Nanobody replacements against UPF0235 protein FJR47_04130

The target is UPF0235 protein FJR47_04130 from Sulfurimonas.

Target sequence: MKARDLECIFYEWDRDVLVLNILGTPAAKRDVIGKVRGNQLKVSVKAQPEGGRATDYMVSFLAKEFGVSASNIEVVYGRESIHKQLRIKAPKKLPKVIEYK

Starting nanobody, numbered sequentially along the chain: QVQLVESGGGSVQAGGSLRLSCAASGYTYSILRMGWFRQAPGKEREGVAALYTDNGQTYYADSVKGRFTVSLDNAKNTVYLQMNSLKPEDTALYYCAARGRRGPLLGGERGYAYWGQGTQVTVSA

Predicted complex (target, then binder):
Amino acid sequence: MKARDLECIFYEWDRDVLVLNILGTPAAKRDVIGKVRGNQLKVSVKAQPEGGRATDYMVSFLAKEFGVSASNIEVVYGRESIHKQLRIKAPKKLPKVIEYK
Amino acid sequence: QVQLVESGGGSVQAGGSLRLSCAASGYTYSILRMGWFRQAPGKEREGVAALYTDNGQTYYADSVKGRFTVSLDNAKNTVYLQMNSLKPEDTALYYCAARGRRGPLLGGERGYAYWGQGTQVTVSA
Repeated sequence: MKARDLECIFYEWDRDVLVLNILGTPAAKRDVIGKVRGNQLKVSVKAQPEGGRATDYMVSFLAKEFGVSASNIEVVYGRESIHKQLRIKAPKKLPKVIEYK
Repeated sequence: QVQLVESGGGSVQAGGSLRLSCAASGYTYSILRMGWFRQAPGKEREGVAALYTDNGQTYYADSVKGRFTVSLDNAKNTVYLQMNSLKPEDTALYYCAARGRRGPLLGGERGYAYWGQGTQVTVSA
């Protein structure tokens, strides 16, 4: 048992940049930021999973949710995978499960 | 890119104290978080304490809370682990580790890219 390995991390702050692990669900009924699962935050979007287009749609959705422009969100990896890492510059809004540093 | 060197290990009797040091060198601006891990014989390596370099926030394993303190001297790029009220079960090889700002966001040791050689701590009854 590794109760915490110091903590179960689905996000981390690098100065004013929020680094975020995403478990994506494309082709969902709703756009929603879901629950934490392990080291990932579940995010559902209505967009179909085609050639990174669901990821572009998700970035636009998250831009609104975090109060930034889409250009302030970097897809570090996973553009064509449900497992993604994003970097969100200076978010103005946060879901409750994420605390400001 | 980043090198970590631990020191300060040794032998002490239960109830004693030790202070471990970890000097970081190289491209130290890339370090987001520094931590201490330990591995006892026959056991998996486990996290002990961690510290964020930007704001000094700290985290501790439940087994060491209240007894161990992690701290940072920014001028020296050195992280310390003050270990008080030591117990025989604290006997282990202690490693300093560092997490880069752009590395994978994983829990535990898998999130740390840079590792020291380890320093032995032995606590006798």

All structures and binding effects here are computed predictions, not experimental measurements.

What happens when the binder's CDR3 receives Arg101Tyr and Arg102Asp together? Predicted affinity decreases relative to the starting design. Arg101 forms a salt bridge with the target's Asp14, and Arg102 forms one with the target's Glu74. The variant has no reliable modelled placement, so its contacts are unknown. Losing both positive charges and putting an acid near Glu74 could explain the result, but the trial cannot divide the blame.

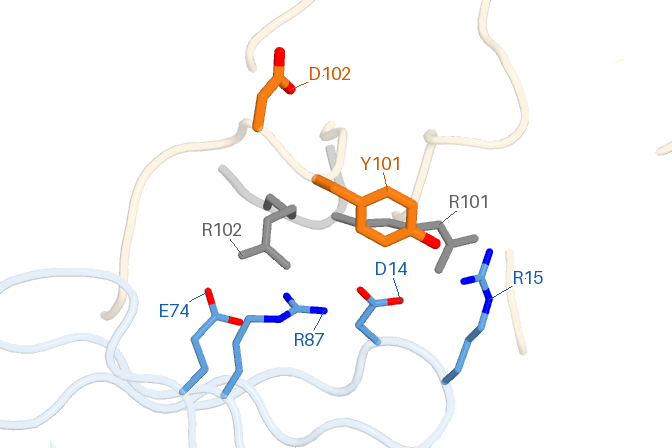
Arg101Tyr and Arg102Asp overlaid on the earlier pose, with old side chains in gray, new ones in orange, and the target's Asp14, Arg15, Glu74 and Arg87 in blue. Each close-up shows one of several predicted models, with close polar atoms joined by dashes; the discussion ignores those that don't recur across predictions.

How does Asp54Ala, in CDR2, compare with the starting design? It is predicted to bind more weakly. The binder's Asp54 lies close to the target's Asp14, so alanine removes a meeting of like charges, yet the variant cannot be placed with confidence. The target's Arg15 is also nearby, and the aspartate may offer more to that positive neighbor than it costs in repulsion.

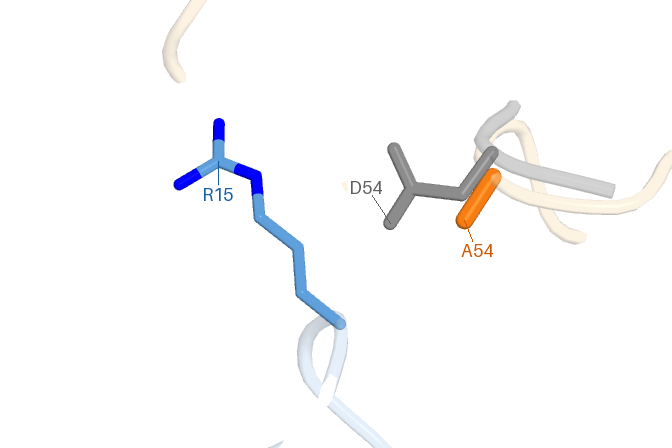
Asp54Ala overlaid on the earlier pose, with the target's Arg15.

What does Arg101Trp do on its own? The variant is predicted to bind worse than the starting design. Besides its salt bridge, the binder's Arg101 rests against the target's Asp14 and Arg15 and makes a backbone hydrogen bond with the target's Arg87. The tryptophan's position is uncertain, but a bulky, neutral ring seems a poor substitute in such charged surroundings.

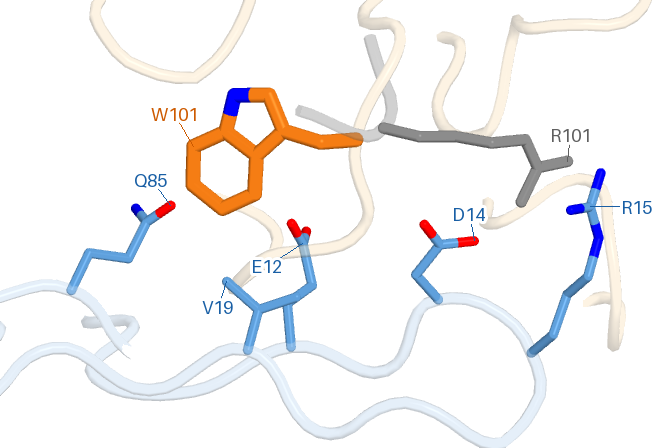
Arg101Trp overlaid on the earlier pose, with the target's Glu12, Asp14, Arg15, Val19 and Gln85.

What is the effect of Leu32Asn in CDR1? Predicted affinity falls. The binder's Leu32 lies against the target's Glu12, a strand residue that the binder's Arg33, Tyr52 and Arg99 also engage. No dependable pose emerges with asparagine. Even a charged residue like glutamate has a nonpolar stem, which leucine probably covers better than a polar amide can.

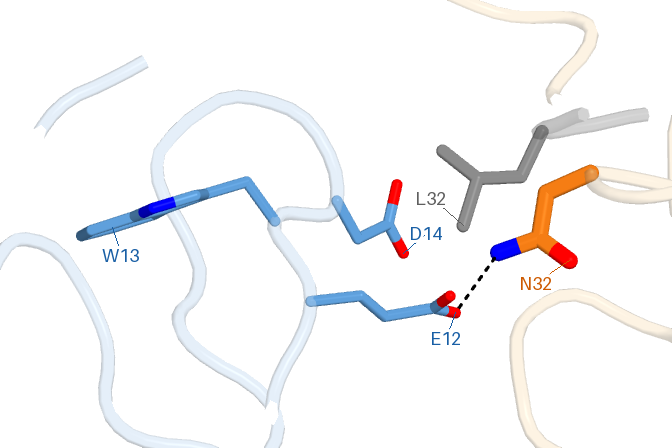
Leu32Asn, with the target's Glu12, Trp13 and Asp14.

And if Leu32Asn is paired with Glu109Asp in CDR3? This variant, too, is predicted to bind more weakly than the starting design. The binder's Glu109 has no lasting contact with the target, and the new complex is too uncertain to interpret. Leu32Asn is unfavorable by itself, so the trial shows only that the shorter acid does not rescue it.

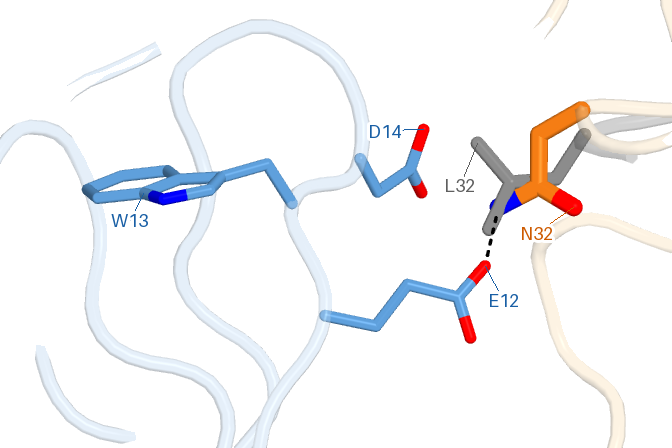
Leu32Asn, with the target's Glu12, Trp13 and Asp14.

How does the starting design respond to Arg101Lys? Its predicted affinity decreases. Lysine keeps the positive charge that the binder's Arg101 presents to the target's Asp14, but the variant has no well-defined placement. Charge alone therefore seems insufficient. Arginine's longer reach and flat, hydrogen-bonding guanidinium group may be what lysine, tryptophan and tyrosine all lack here.

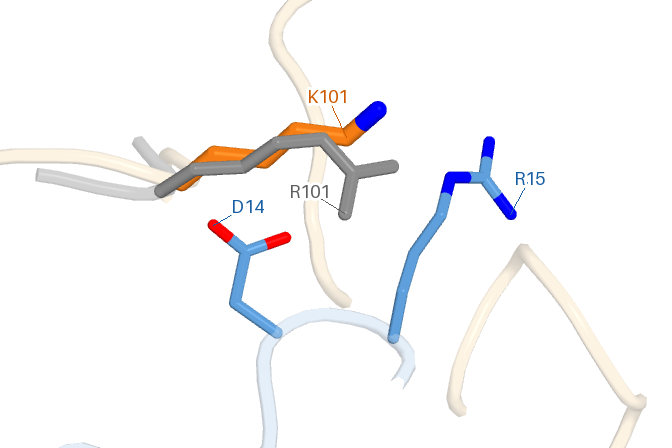
Arg101Lys, with the target's Asp14 and Arg15.

What comes of combining Asp54Leu in CDR2 with Leu105Ile in CDR3? The pair is predicted to bind worse, leaving the starting sequence as the best design so far. The binder's Leu105 nestles against the target's Ile9, Tyr11, Glu12, Val19 and Asn21, with backbone hydrogen bonds to Asn21 and Asn39. The variant's pose is unresolved. Isoleucine branches closer to the backbone and may fit poorly, but leucine at 54 removes the same charge as alanine did, so either replacement could be responsible.

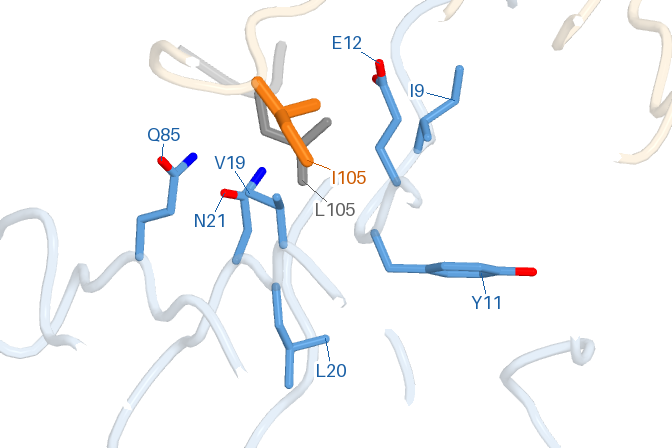
Leu105Ile, with the target's Ile9, Tyr11, Glu12, Val19, Leu20, Asn21 and Gln85.

What does Gly107Pro do in CDR3? Predicted affinity increases, and this variant becomes the best design so far. The binder's Gly107 only grazes the target's Glu7, and the proline just brushes the target's Asn39, so direct contact explains little. Elsewhere, the binder's Asp54 gains a salt bridge with the target's Arg15. Proline restricts the backbone where glycine frees it, and may hold the loop in a shape that seats the whole binder better.

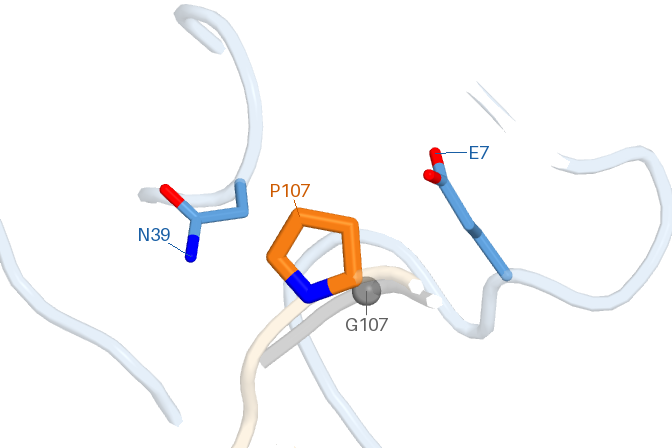
Gly107Pro, with the target's Glu7 and Asn39.

With Pro107 in place, how do Arg33Lys in CDR1 and Leu105Arg in CDR3 fare? The variant is predicted to bind far more weakly, and neither replacement is kept. In the best design so far, the binder's Arg33 lightly touches the target's Cys8, while Leu105 sits against the target's Phe10, Tyr11, Glu12 and Asn21. The variant cannot be positioned reliably. Forcing a long, charged side chain into leucine's snug site is a plausible cause, though Arg33Lys may contribute.

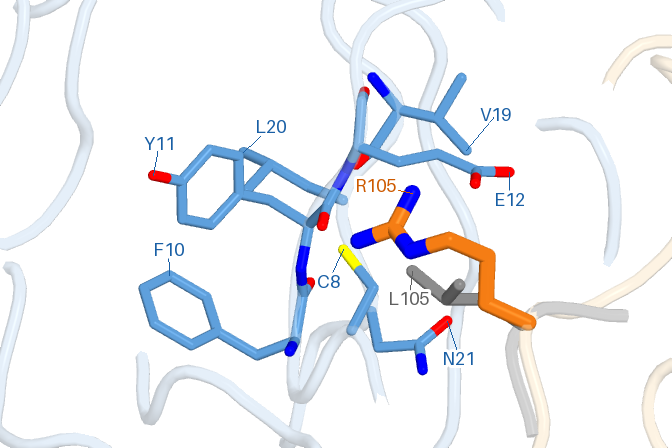
Leu105Arg overlaid on the earlier pose, with the target's Cys8, Phe10, Tyr11, Glu12, Val19, Leu20 and Asn21.

What follows from Asn55Glu in CDR2 together with Gly103Ala in CDR3? The design is predicted to bind more tightly, and both replacements join Pro107 in the best design so far. The binder's Asn55 hardly reaches the target's Lys101, whereas glutamate, longer and negatively charged, forms a salt bridge with it. Ala103, like the glycine before it, only skims the target's Gln85, and the binder's Arg101 regains its packing against the target's Arg15. The salt bridge is the most visible explanation, but alanine may also steady the loop.

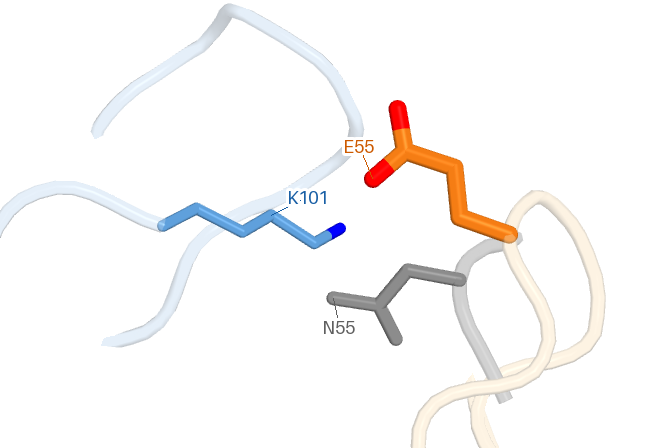
Asn55Glu, with the target's Lys101.

How do Arg102Tyr and Ala113Gly, both in CDR3, affect that design? Predicted affinity rises, and both are carried into the new best design so far. The binder's Arg102 pairs with the target's Glu74 but sits near the target's like-charged Arg87. Tyrosine hydrogen bonds to both and lays its ring against them and the target's Val76. The binder's Ala103 also gains a backbone hydrogen bond to the target's Gln85. A neutral, polar ring seems well suited to this patch of mixed charge. Position 113 makes no stable contact before or after, although an indirect contribution remains possible.

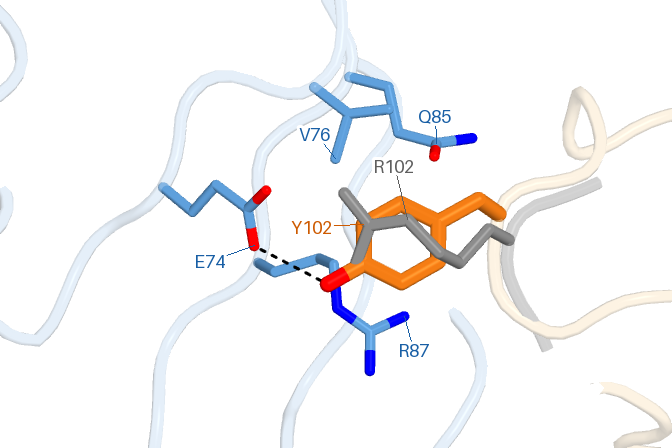
Arg102Tyr, with the target's Glu74, Val76, Gln85 and Arg87.

What happens with Ala50Leu in CDR2 and Arg99Lys in CDR3? Predicted affinity drops sharply, and the pair is set aside. The binder's Ala50 makes only glancing contact with the target's Met1, while Arg99 presses against the target's Glu12 and forms a salt bridge with it. The variant has no trustworthy pose. Leucine might crowd its neighbors, or lysine might serve Glu12 less well; this trial alone cannot say.

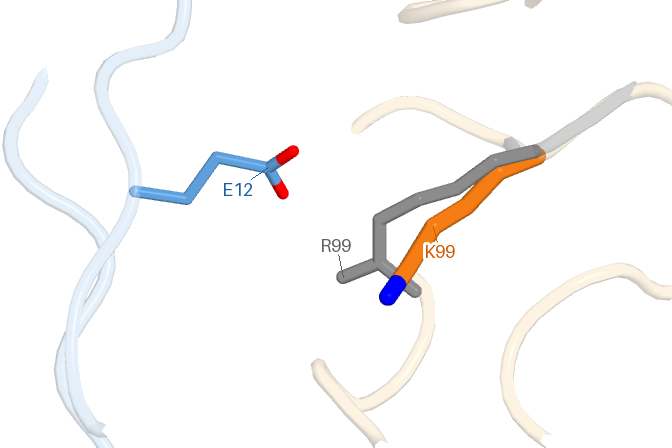
Arg99Lys overlaid on the earlier pose, with the target's Glu12.

What about Arg99Lys alone? Predicted affinity is about unchanged, so the best design so far keeps its arginine. The binder's Lys99 preserves the salt bridge with the target's Glu12, though not the packing. Positive charge seems to be enough here, unlike at binder position 101. This points to Ala50Leu, alone or in combination with the lysine, as the source of the previous trial's loss.

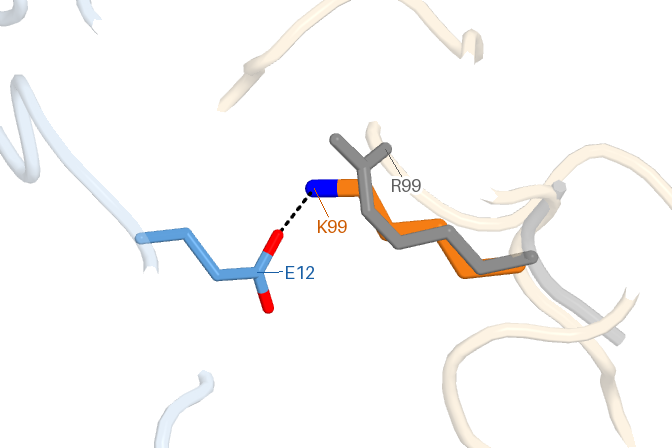
Arg99Lys, with the target's Glu12.

What is the result of Arg110Lys in CDR3? The variant is predicted to bind about as well as the best design so far, and is not adopted. Neither side chain holds a steady contact with the target. Exchanging one positive residue for another at the margin of the interface apparently matters little.

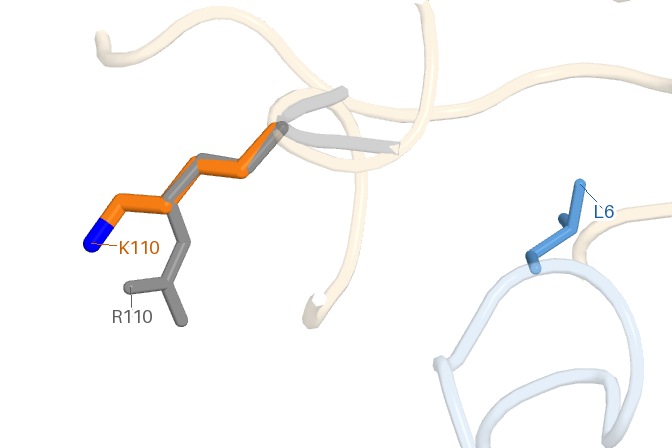
Arg110Lys, with the target's Leu6.

How does the design fare with Glu55Asp in CDR2 and Tyr102Arg in CDR3? It is predicted to bind worse, so Glu55 and Tyr102 stay. The binder's Asp55 still forms a salt bridge with the target's Lys101. Arg102 recovers its salt bridge with the target's Glu74, but gives up tyrosine's hydrogen bonds and packing and again faces the target's positive Arg87. That makes position 102 the likelier cause, in keeping with the earlier predicted gain, though neither trial changes it alone.

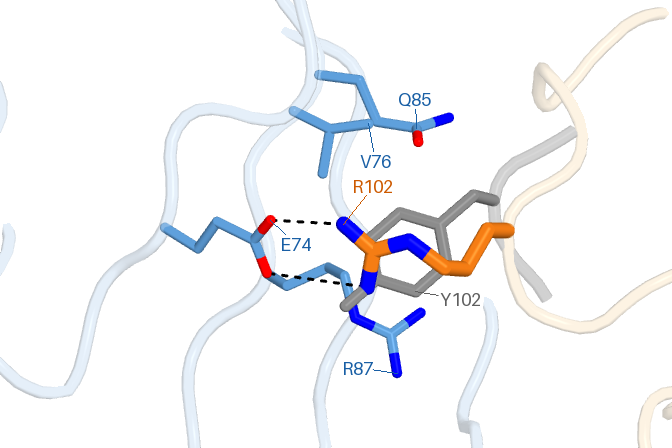
Tyr102Arg, with the target's Glu74, Val76, Gln85 and Arg87.

What does Tyr112Phe do in CDR3? Predicted affinity decreases greatly, and the tyrosine is retained. Neither residue is in sustained contact with the target, so the contacts do not explain the loss. Only a hydroxyl group is removed, and it may help support the loop from within the binder.

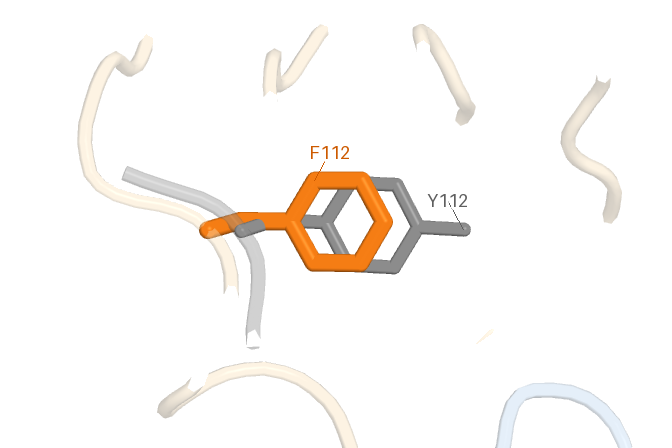
Tyr112Phe, with no target residue close enough to be drawn.

Which design is best overall? It is the one carrying Asn55Glu, Arg102Tyr, Gly103Ala, Gly107Pro and Ala113Gly. It is predicted to bind far better than the starting design, and its interface is modelled with confidence.

Final sequence: QVQLVESGGGSVQAGGSLRLSCAASGYTYSILRMGWFRQAPGKEREGVAALYTDEGQTYYADSVKGRFTVSLDNAKNTVYLQMNSLKPEDTALYYCAARGRYAPLLPGERGYGYWGQGTQVTVSA

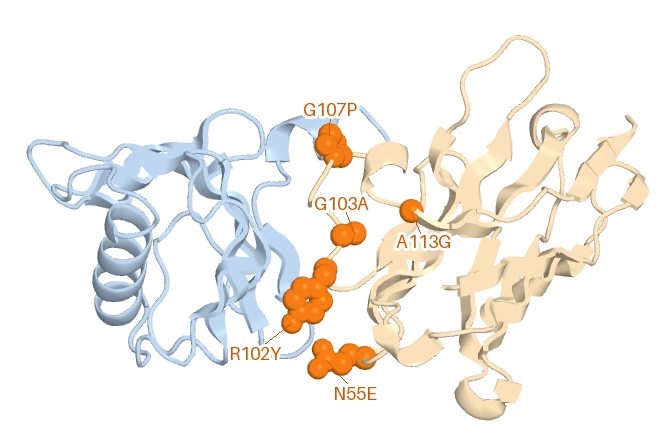
The whole final complex, with the target in pale blue, the binder in pale orange and the side chains that differ from the start as orange spheres.

What does this target want from a binder? The predictions favor surrounding the target's Glu12 with nonpolar cover from the binder's Leu32, a hydrogen bond from Tyr52 and positive charge from Arg33 and position 99, where lysine also serves. For the target's Asp14, they favor arginine specifically at binder position 101. Acids at binder positions 54 and 55 meet the target's Arg15 and Lys101, respectively. The best design also offers Tyr102 to the target's Glu74, Val76 and Arg87, tucks Leu105 against the target's Tyr11, Glu12 and Asn21, and makes backbone hydrogen bonds from CDR3 to the target's Asn21, Asn39, Gln85 and Arg87.

Away from the main contacts, the predictions favor the binder's Pro107 and Tyr112, perhaps for loop shape. They argue against asparagine at binder position 32, removing the acid at 54, replacing Arg101 and losing the hydroxyl at 112. On the less direct evidence of paired replacements, they also discourage enlarging Ala50, returning to arginine at 102 and replacing Leu105.